# Tuning a helical minibinder against a Leptospira phage CI repressor

One target asparagine, next to a nonpolar patch, formed hydrogen bonds with two different helices of the starting binder. The target was a bacteriophage CI repressor from Leptospira, possibly just one domain, and the binder a 93-residue minibinder.

Target: MNGDPKTDGISERLYALIAALGITQKEFAEKLGVSPAFINDVLKRGKSFSQETIVKLAFKFHVNINWFLTGTGSMFLPPPDEADKQTDEIRFVIRKLRERDGMFKFVQTIIKTTDSEWKKIQEMVRVLLGDD

Starting binder: DNLLTEILINNIRIAELVIELKEEGSEDDAELILEAILYMPIATFMFFIFARIEERGEMTEEDEEDLREFLAAMRRFARRVERRIRRRRRRRR

Here is the predicted structure of the unmutated complex.
Amino acid sequence: MNGDPKTDGISERLYALIAALGITQKEFAEKLGVSPAFINDVLKRGKSFSQETIVKLAFKFHVNINWFLTGTGSMFLPPPDEADKQTDEIRFVIRKLRERDGMFKFVQTIIKTTDSEWKKIQEMVRVLLGDD
Amino acid sequence: DNLLTEILINNIRIAELVIELKEEGSEDDAELILEAILYMPIATFMFFIFARIEERGEMTEEDEEDLREFLAAMRRFARRVERRIRRRRRRRR
């Protein structure tokens, strides 16, 4: 497989995850509540985890399921002490994203803009709101 | 813990639908794929934060309402992608 995360499969990422956890395939299977044979089938024969089992990766091992499913992002979620530091900031952001009608779609539009388009938008907002 | 589990389940569903849409889609689907790229990281991040809040016993009713509303938005988005895939399949027959 090339270096593109899209081309390595779930079995390769599962190998990497078990290695990073530093436990045996048997121990990994036991913690997930599946048989070692099933883990071997996923690793070697392309079997798929159920949604329930994928959810367990997040809860039990703090796995970033976007990474597991797609290969993008980090293998693990940040540690719990980082979560504690960001809680109030994130509550505020999440509420603001949801409070204003259309805000989520607006953010999606904004992140697609070029740097030049972004500067134009900033200028338009400054004029509209009367800031200098 | 039911809300956090549902957010992860729907994140998985969106990921699966995006993969399917990429296999069926054209340039016209770029907007939906970009929207999914926003939902998926946000859902994972909400799980990261609110799982910790719940573990500490600090979940409020307002937090739960925020999670419910986000979950509803995820479900609506998943339905939009499903409909797009169905239209693509009918066009290809």

Nothing here was measured: the structures were predicted, and every effect rests on a computed assessment of the interface. Each design mutated the working design, meaning the best binder so far, and was compared with it.

## The aromatic residues of helix 2 and their surroundings

Scoring of p.Phe47Tyr/p.Ile53Leu placed it below the starting binder in predicted binding. In helix 2, Phe47 had rested against target Ala58, Phe59 and Leu77, and Ile53 against target Thr87 and Arg91. The mutant could not be placed reliably. A hydroxyl may suit that greasy pocket poorly, but the two mutations were not separated.

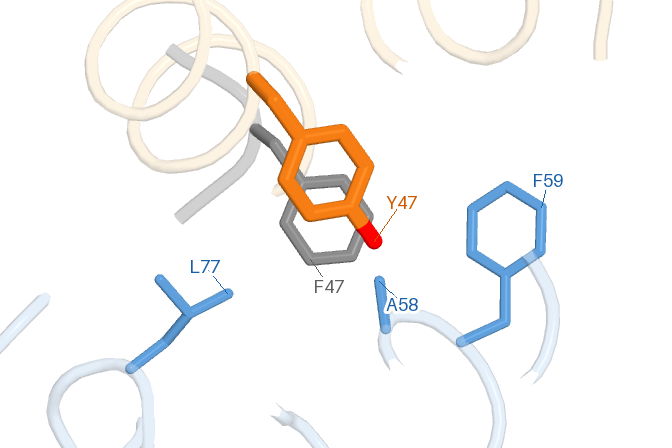
p.Phe47Tyr beside target Ala58, Phe59 and Leu77, with the old side chain gray, the new one orange and target residues blue. Only one of the repeated predictions is pictured each time, with dashes for its possible hydrogen bonds; a bond that most other predictions lack is treated as absent in the text.

p.Phe45Gln made predicted binding weaker. Phe45, also in helix 2, had leaned on target Ile90, and the mutant gave no dependable pose. In this background, the nonpolar contact may have helped seat the helix.

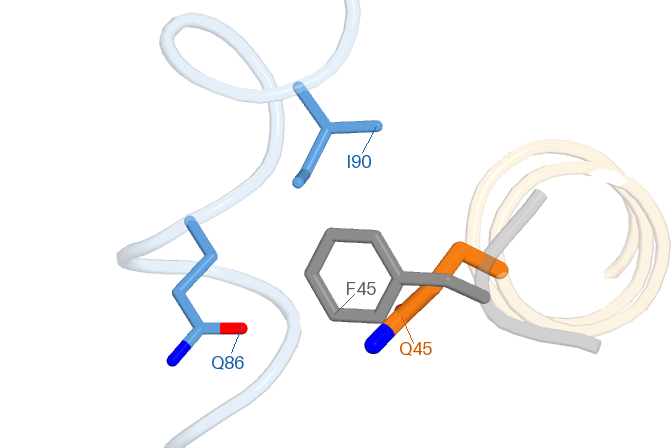
p.Phe45Gln with target Gln86 and Ile90.

Once p.Leu38Phe was introduced, the binder was predicted to bind more tightly, and this became the working design. Leu38 in helix 2 had touched target Phe104 and Gln108; phenylalanine kept both and reached Val107. The ring probably covered this hydrophobic patch better, although binder Tyr39 and Ile49 each lost a contact.

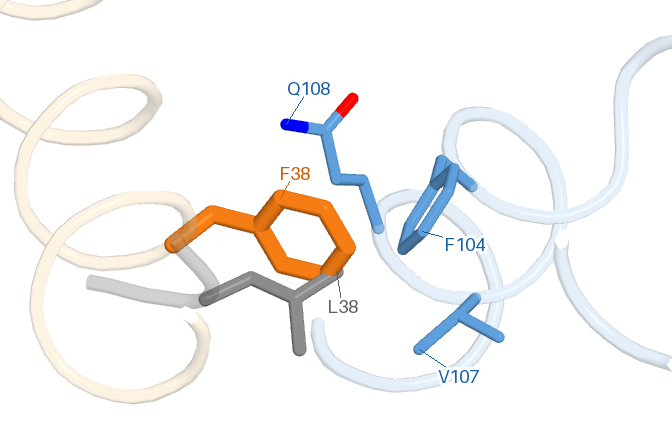
p.Leu38Phe with target Phe104, Val107 and Gln108.

p.Ala73Tyr left a weaker binder in the prediction and was dropped. Ala73 in helix 3 had no stable target partner, and tyrosine only grazed target Gln108. The extra bulk apparently gained little, though the contacts do not explain the loss.

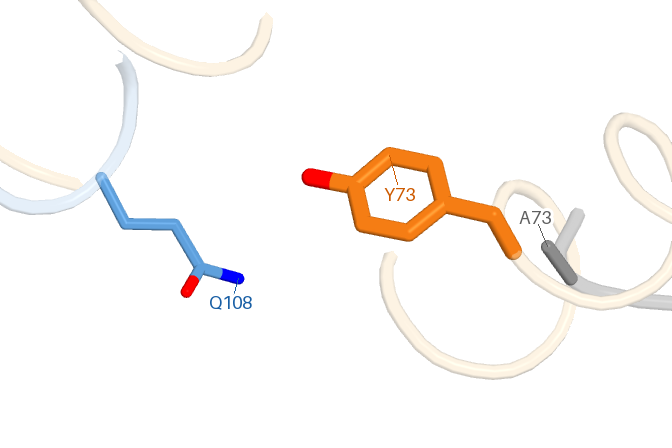
p.Ala73Tyr with target Gln108.

## Helix 1 and the adjoining stretch of helix 2

The computed binding of p.Ile12Val/p.Glu23Arg ranked above the working design's, so both were kept. In helix 1, Val12 retained isoleucine's contacts with target Gln51, Ile54 and Leu69 but lost Ile65. Position 23 had no lasting contact either way. Binder Ile9 now met target Val55, and binder Glu16 hydrogen-bonded to target Gln51. The helix may have settled better, though neither mutation can be credited alone.

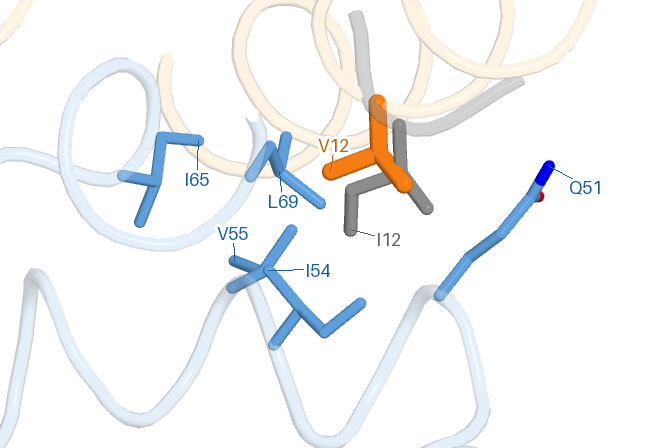
p.Ile12Val with target Gln51, Ile54, Val55, Ile65 and Leu69.

p.Thr44Asn weakened modelled binding. Thr44 in helix 2 had hydrogen-bonded to target Asn66; asparagine merely rested against it and bonded to target Asn64 instead. Binder Asn11 also lost target Ile65. The original bond was perhaps the more useful one, and threonine stayed.

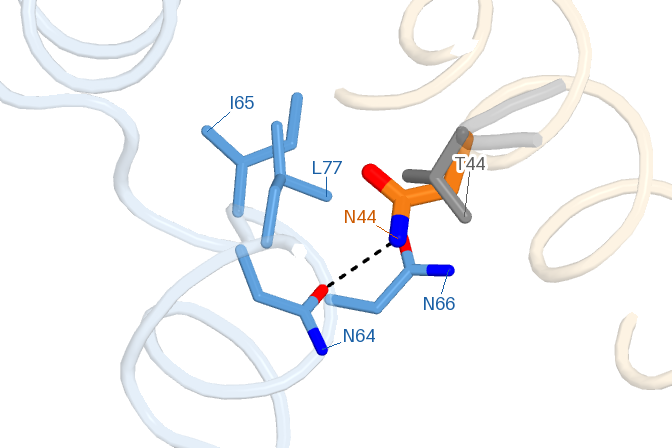
p.Thr44Asn with target Asn64, Ile65, Asn66 and Leu77.

With p.Ile9Gln/p.Arg56Ser introduced, the binder was expected to be far weaker. Ile9 in helix 1 had lain against target Glu52 and Val55, while Arg56 in helix 2 had formed a salt bridge with target Asp84. No trustworthy pose emerged, and losing either the packing or the charge pair could have been responsible.

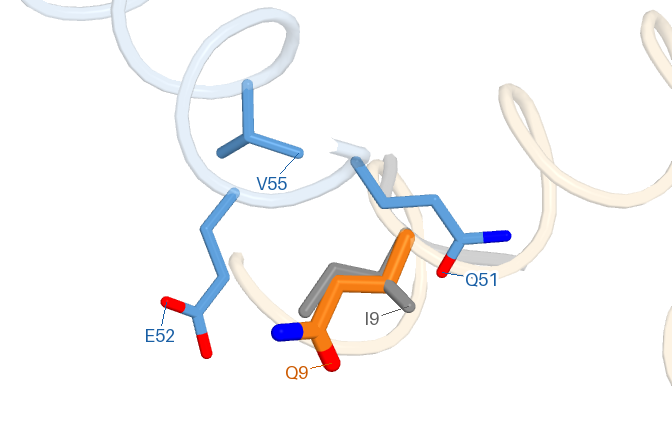
p.Ile9Gln with target Gln51, Glu52 and Val55.

## Along helix 2 and across to helix 1

p.Ala51Arg left a stronger predicted binder and joined the working design. Ala51 in helix 2 had made no steady contact. Arginine lay against target Phe59 and hydrogen-bonded to its backbone, suggesting that both its long aliphatic stem and its polar tip were useful.

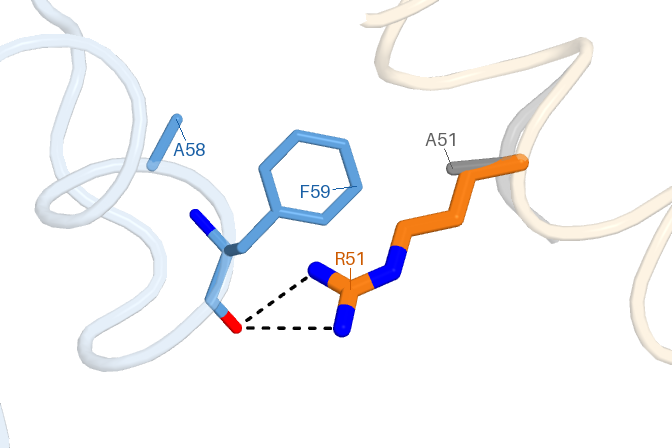
p.Ala51Arg with target Ala58 and Phe59.

Scoring put p.Leu34Arg/p.Ile42Leu/p.Phe45Gln above the working design in predicted binding, and all three helix 2 mutations were carried forward. Leu34 and Phe45 had by then no steady partners. Arg34 reached target Lys112, while Gln45 hydrogen-bonded to target Gln86 and touched Ile90. Leu42 brushed target Leu97, as isoleucine had, and also Ile90. Gln45 had lost on its own earlier, so either its context had changed or its companions outweighed it.

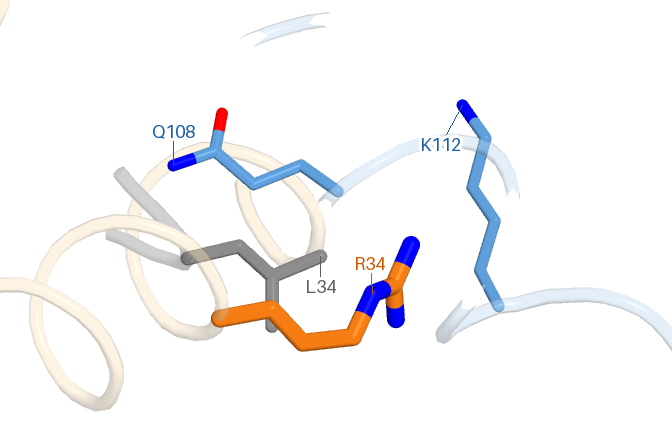
p.Leu34Arg with target Gln108 and Lys112.

p.Ala15Lys/p.Phe38Val made computed binding much weaker. Ala15 in helix 1 had sat against target Leu69, and Phe38 against target Phe104 and Val107. The mutant's placement was uncertain. Lysine may have crowded a nonpolar spot, valine may have been too short to replace the ring, or both.

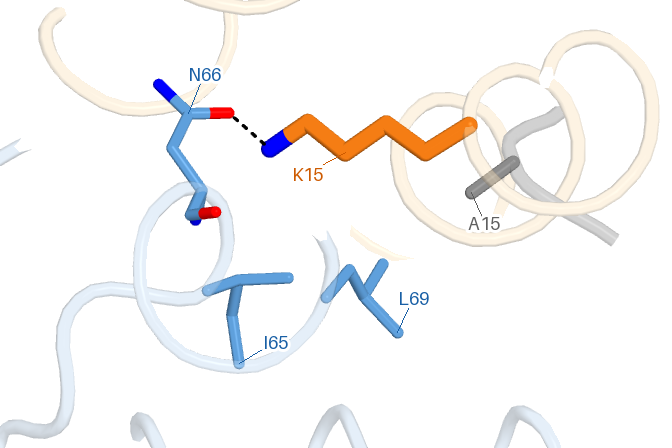
p.Ala15Lys with target Ile65, Asn66 and Leu69.

Once p.Val12Asn/p.Phe38Tyr/p.Leu42Val was in place, predicted binding fell sharply. Again there was no reliable pose. Val12 had touched target Gln51, Ile54 and Leu69, and Phe38 target Phe104 and Val107, whereas Leu42 had only skimmed the target. Adding polar groups to two hydrophobic patches was a plausible cause, but no mutation was isolated.

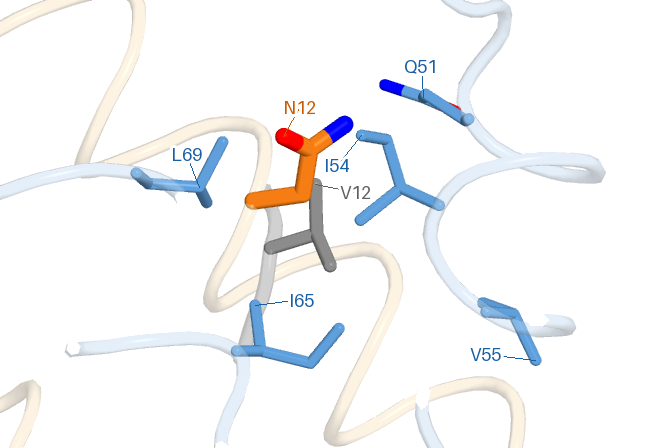
p.Val12Asn with target Gln51, Ile54, Val55, Ile65 and Leu69.

p.Ile9Asn/p.Phe38Leu/p.Ile49Thr left a binder modelled as weaker. Asn9 hydrogen-bonded to target Gln51 but gave up Glu52 and Val55. In helix 2, Thr49 kept target Ile90 and traded Ala83 and Gln86 for Thr87, while binder Phe50 lost target Ile90 and Ile94. Leu38 kept the ring's partners and added target Gln108, yet reversed an earlier gain. Thinner nonpolar packing probably contributed.

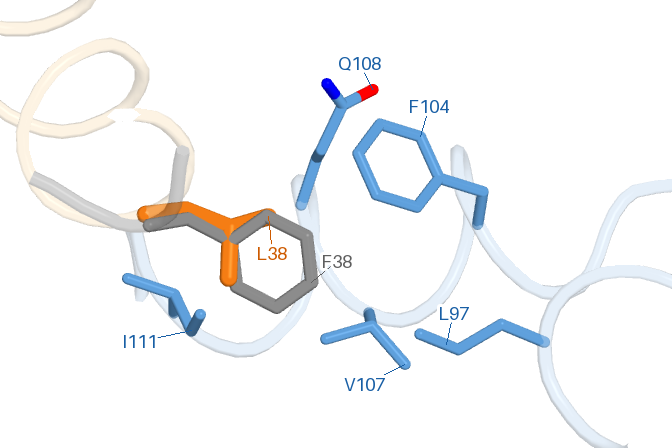
p.Phe38Leu with target Leu97, Phe104, Val107, Gln108 and Ile111.

## The target helix from Ala83 to Arg98

p.Glu62Tyr scored about level with the working design in predicted binding and was not adopted. Glu62 in helix 3 had formed a salt bridge with target Arg95. Tyrosine kept only the packing, and binder Asp66 lost its bridge to the same arginine. These charge pairs may have mattered little, or the ring may have compensated.

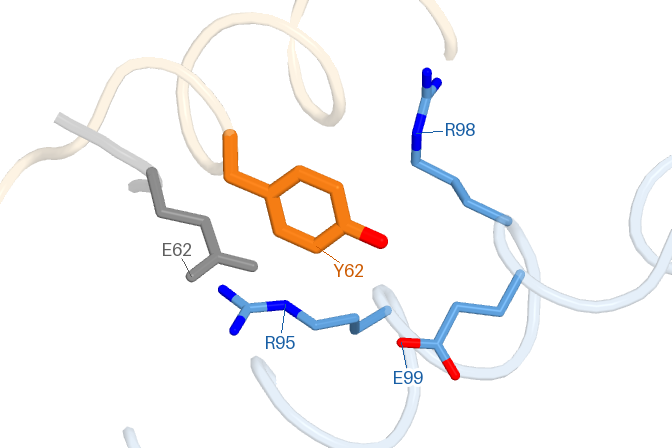
p.Glu62Tyr with target Arg95, Arg98 and Glu99.

p.Ile9Phe/p.Ile49Leu made expected binding far weaker. Phe9 still met target Gln51, Glu52 and Val55, adding a backbone hydrogen bond to Gln51, and Leu49 still met target Ala83, Gln86 and Ile90. Binder Phe50 lost target Ile90, and binder Arg52 lost target Pro80. Those small changes hardly explain so large a drop, though side-chain shape may have mattered.

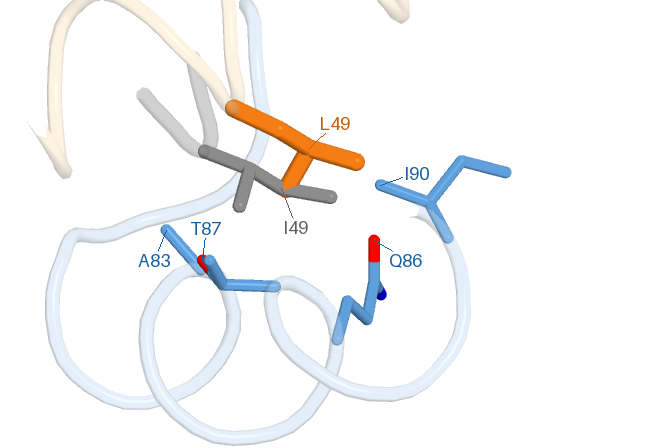
p.Ile49Leu with target Ala83, Gln86, Thr87 and Ile90.

After p.Ile53Leu/p.Ala73Tyr was introduced, the binder was predicted to be much weaker. Position 53 touched target Thr87 before and after, and position 73 likewise touched target Phe104. Farther off, binder Ile9 lost target Gln51 and Glu52, and binder Asn11 lost target Ile65, hinting at a shift in helix 1. Tyr73 was the likelier culprit, having already lost alone.

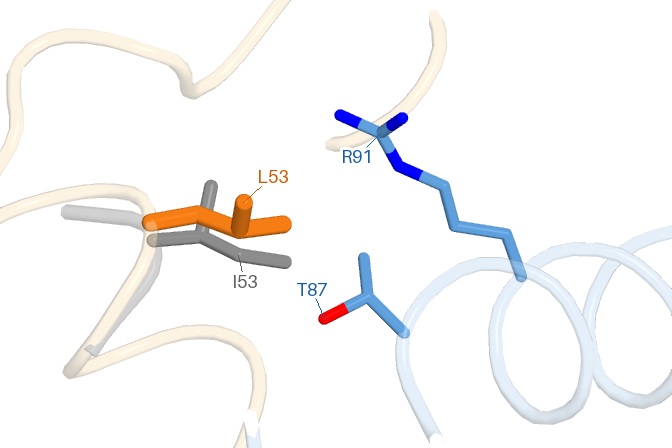
p.Ile53Leu with target Thr87 and Arg91.

p.Glu31Pro/p.Ile53Leu left a stronger binder by prediction, and both mutations were kept. Early in helix 2, where proline is often tolerated, Pro31 touched target Lys112; Glu31 had lacked a steady partner. Leu53 held target Thr87 and added Arg91. Since Leu53 had also appeared in two losing designs, its own contribution remained unresolved.

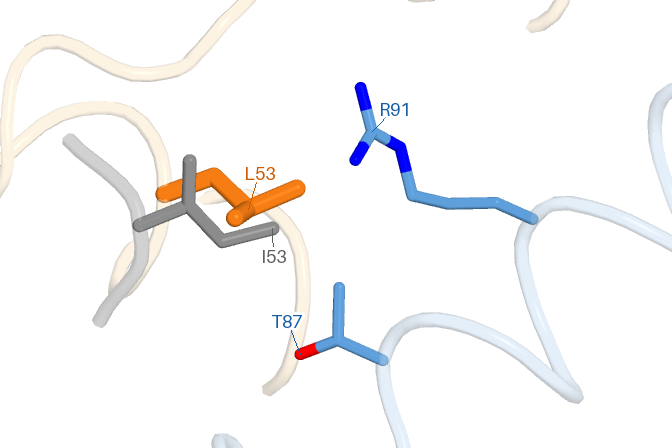
p.Ile53Leu with target Thr87 and Arg91.

## The whole interface

That last design was the best overall, with a confidently modelled interface and far better predicted binding than the start. It carried p.Ile12Val/p.Glu23Arg/p.Glu31Pro/p.Leu34Arg/p.Leu38Phe/p.Ile42Leu/p.Phe45Gln/p.Ala51Arg/p.Ile53Leu.

Final binder: DNLLTEILINNVRIAELVIELKREGSEDDAPLIREAIFYMPLATQMFFIFRRLEERGEMTEEDEEDLREFLAAMRRFARRVERRIRRRRRRRR

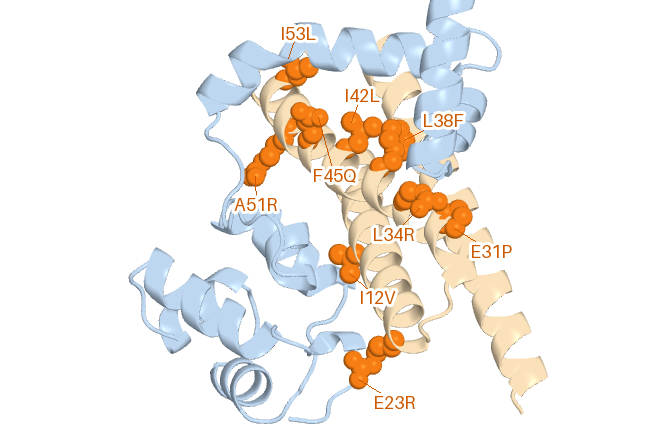
The final complex, with the target pale blue, the binder pale orange and side chains that differ from the start as orange spheres.

## What this target wants

The predictions favored well-fitted nonpolar side chains across several patches. Binder Leu8, Ile9, Val12 and Ala15 covered the surface around target Val55 and Leu69. Binder Phe47 sat against target Ala58, Phe59 and Leu77, and binder Met46, Ile49 and Phe50 lined target Ile90 and Ile94. The clearest single gains were phenylalanine at binder position 38, against target Phe104 and Val107, and arginine at 51, reaching the backbone of target Phe59.

Around these patches, the favored binder kept hydrogen bonds from Asn11 and the Met40 backbone to target Asn66. Its Arg52 and Arg56 paired with target Asp84, and its acidic helix 3 faced target Arg91, Arg95 and Arg98, although Glu62 appeared replaceable.

The predictions argued against tyrosine at binder position 73 and asparagine at 44. Every design that replaced Ile9, Ala15, Phe38, Phe47, Ile49 or Arg56, or made position 12 polar, also lost. Those mutations all came in combinations, so they are grounds for caution rather than individual verdicts.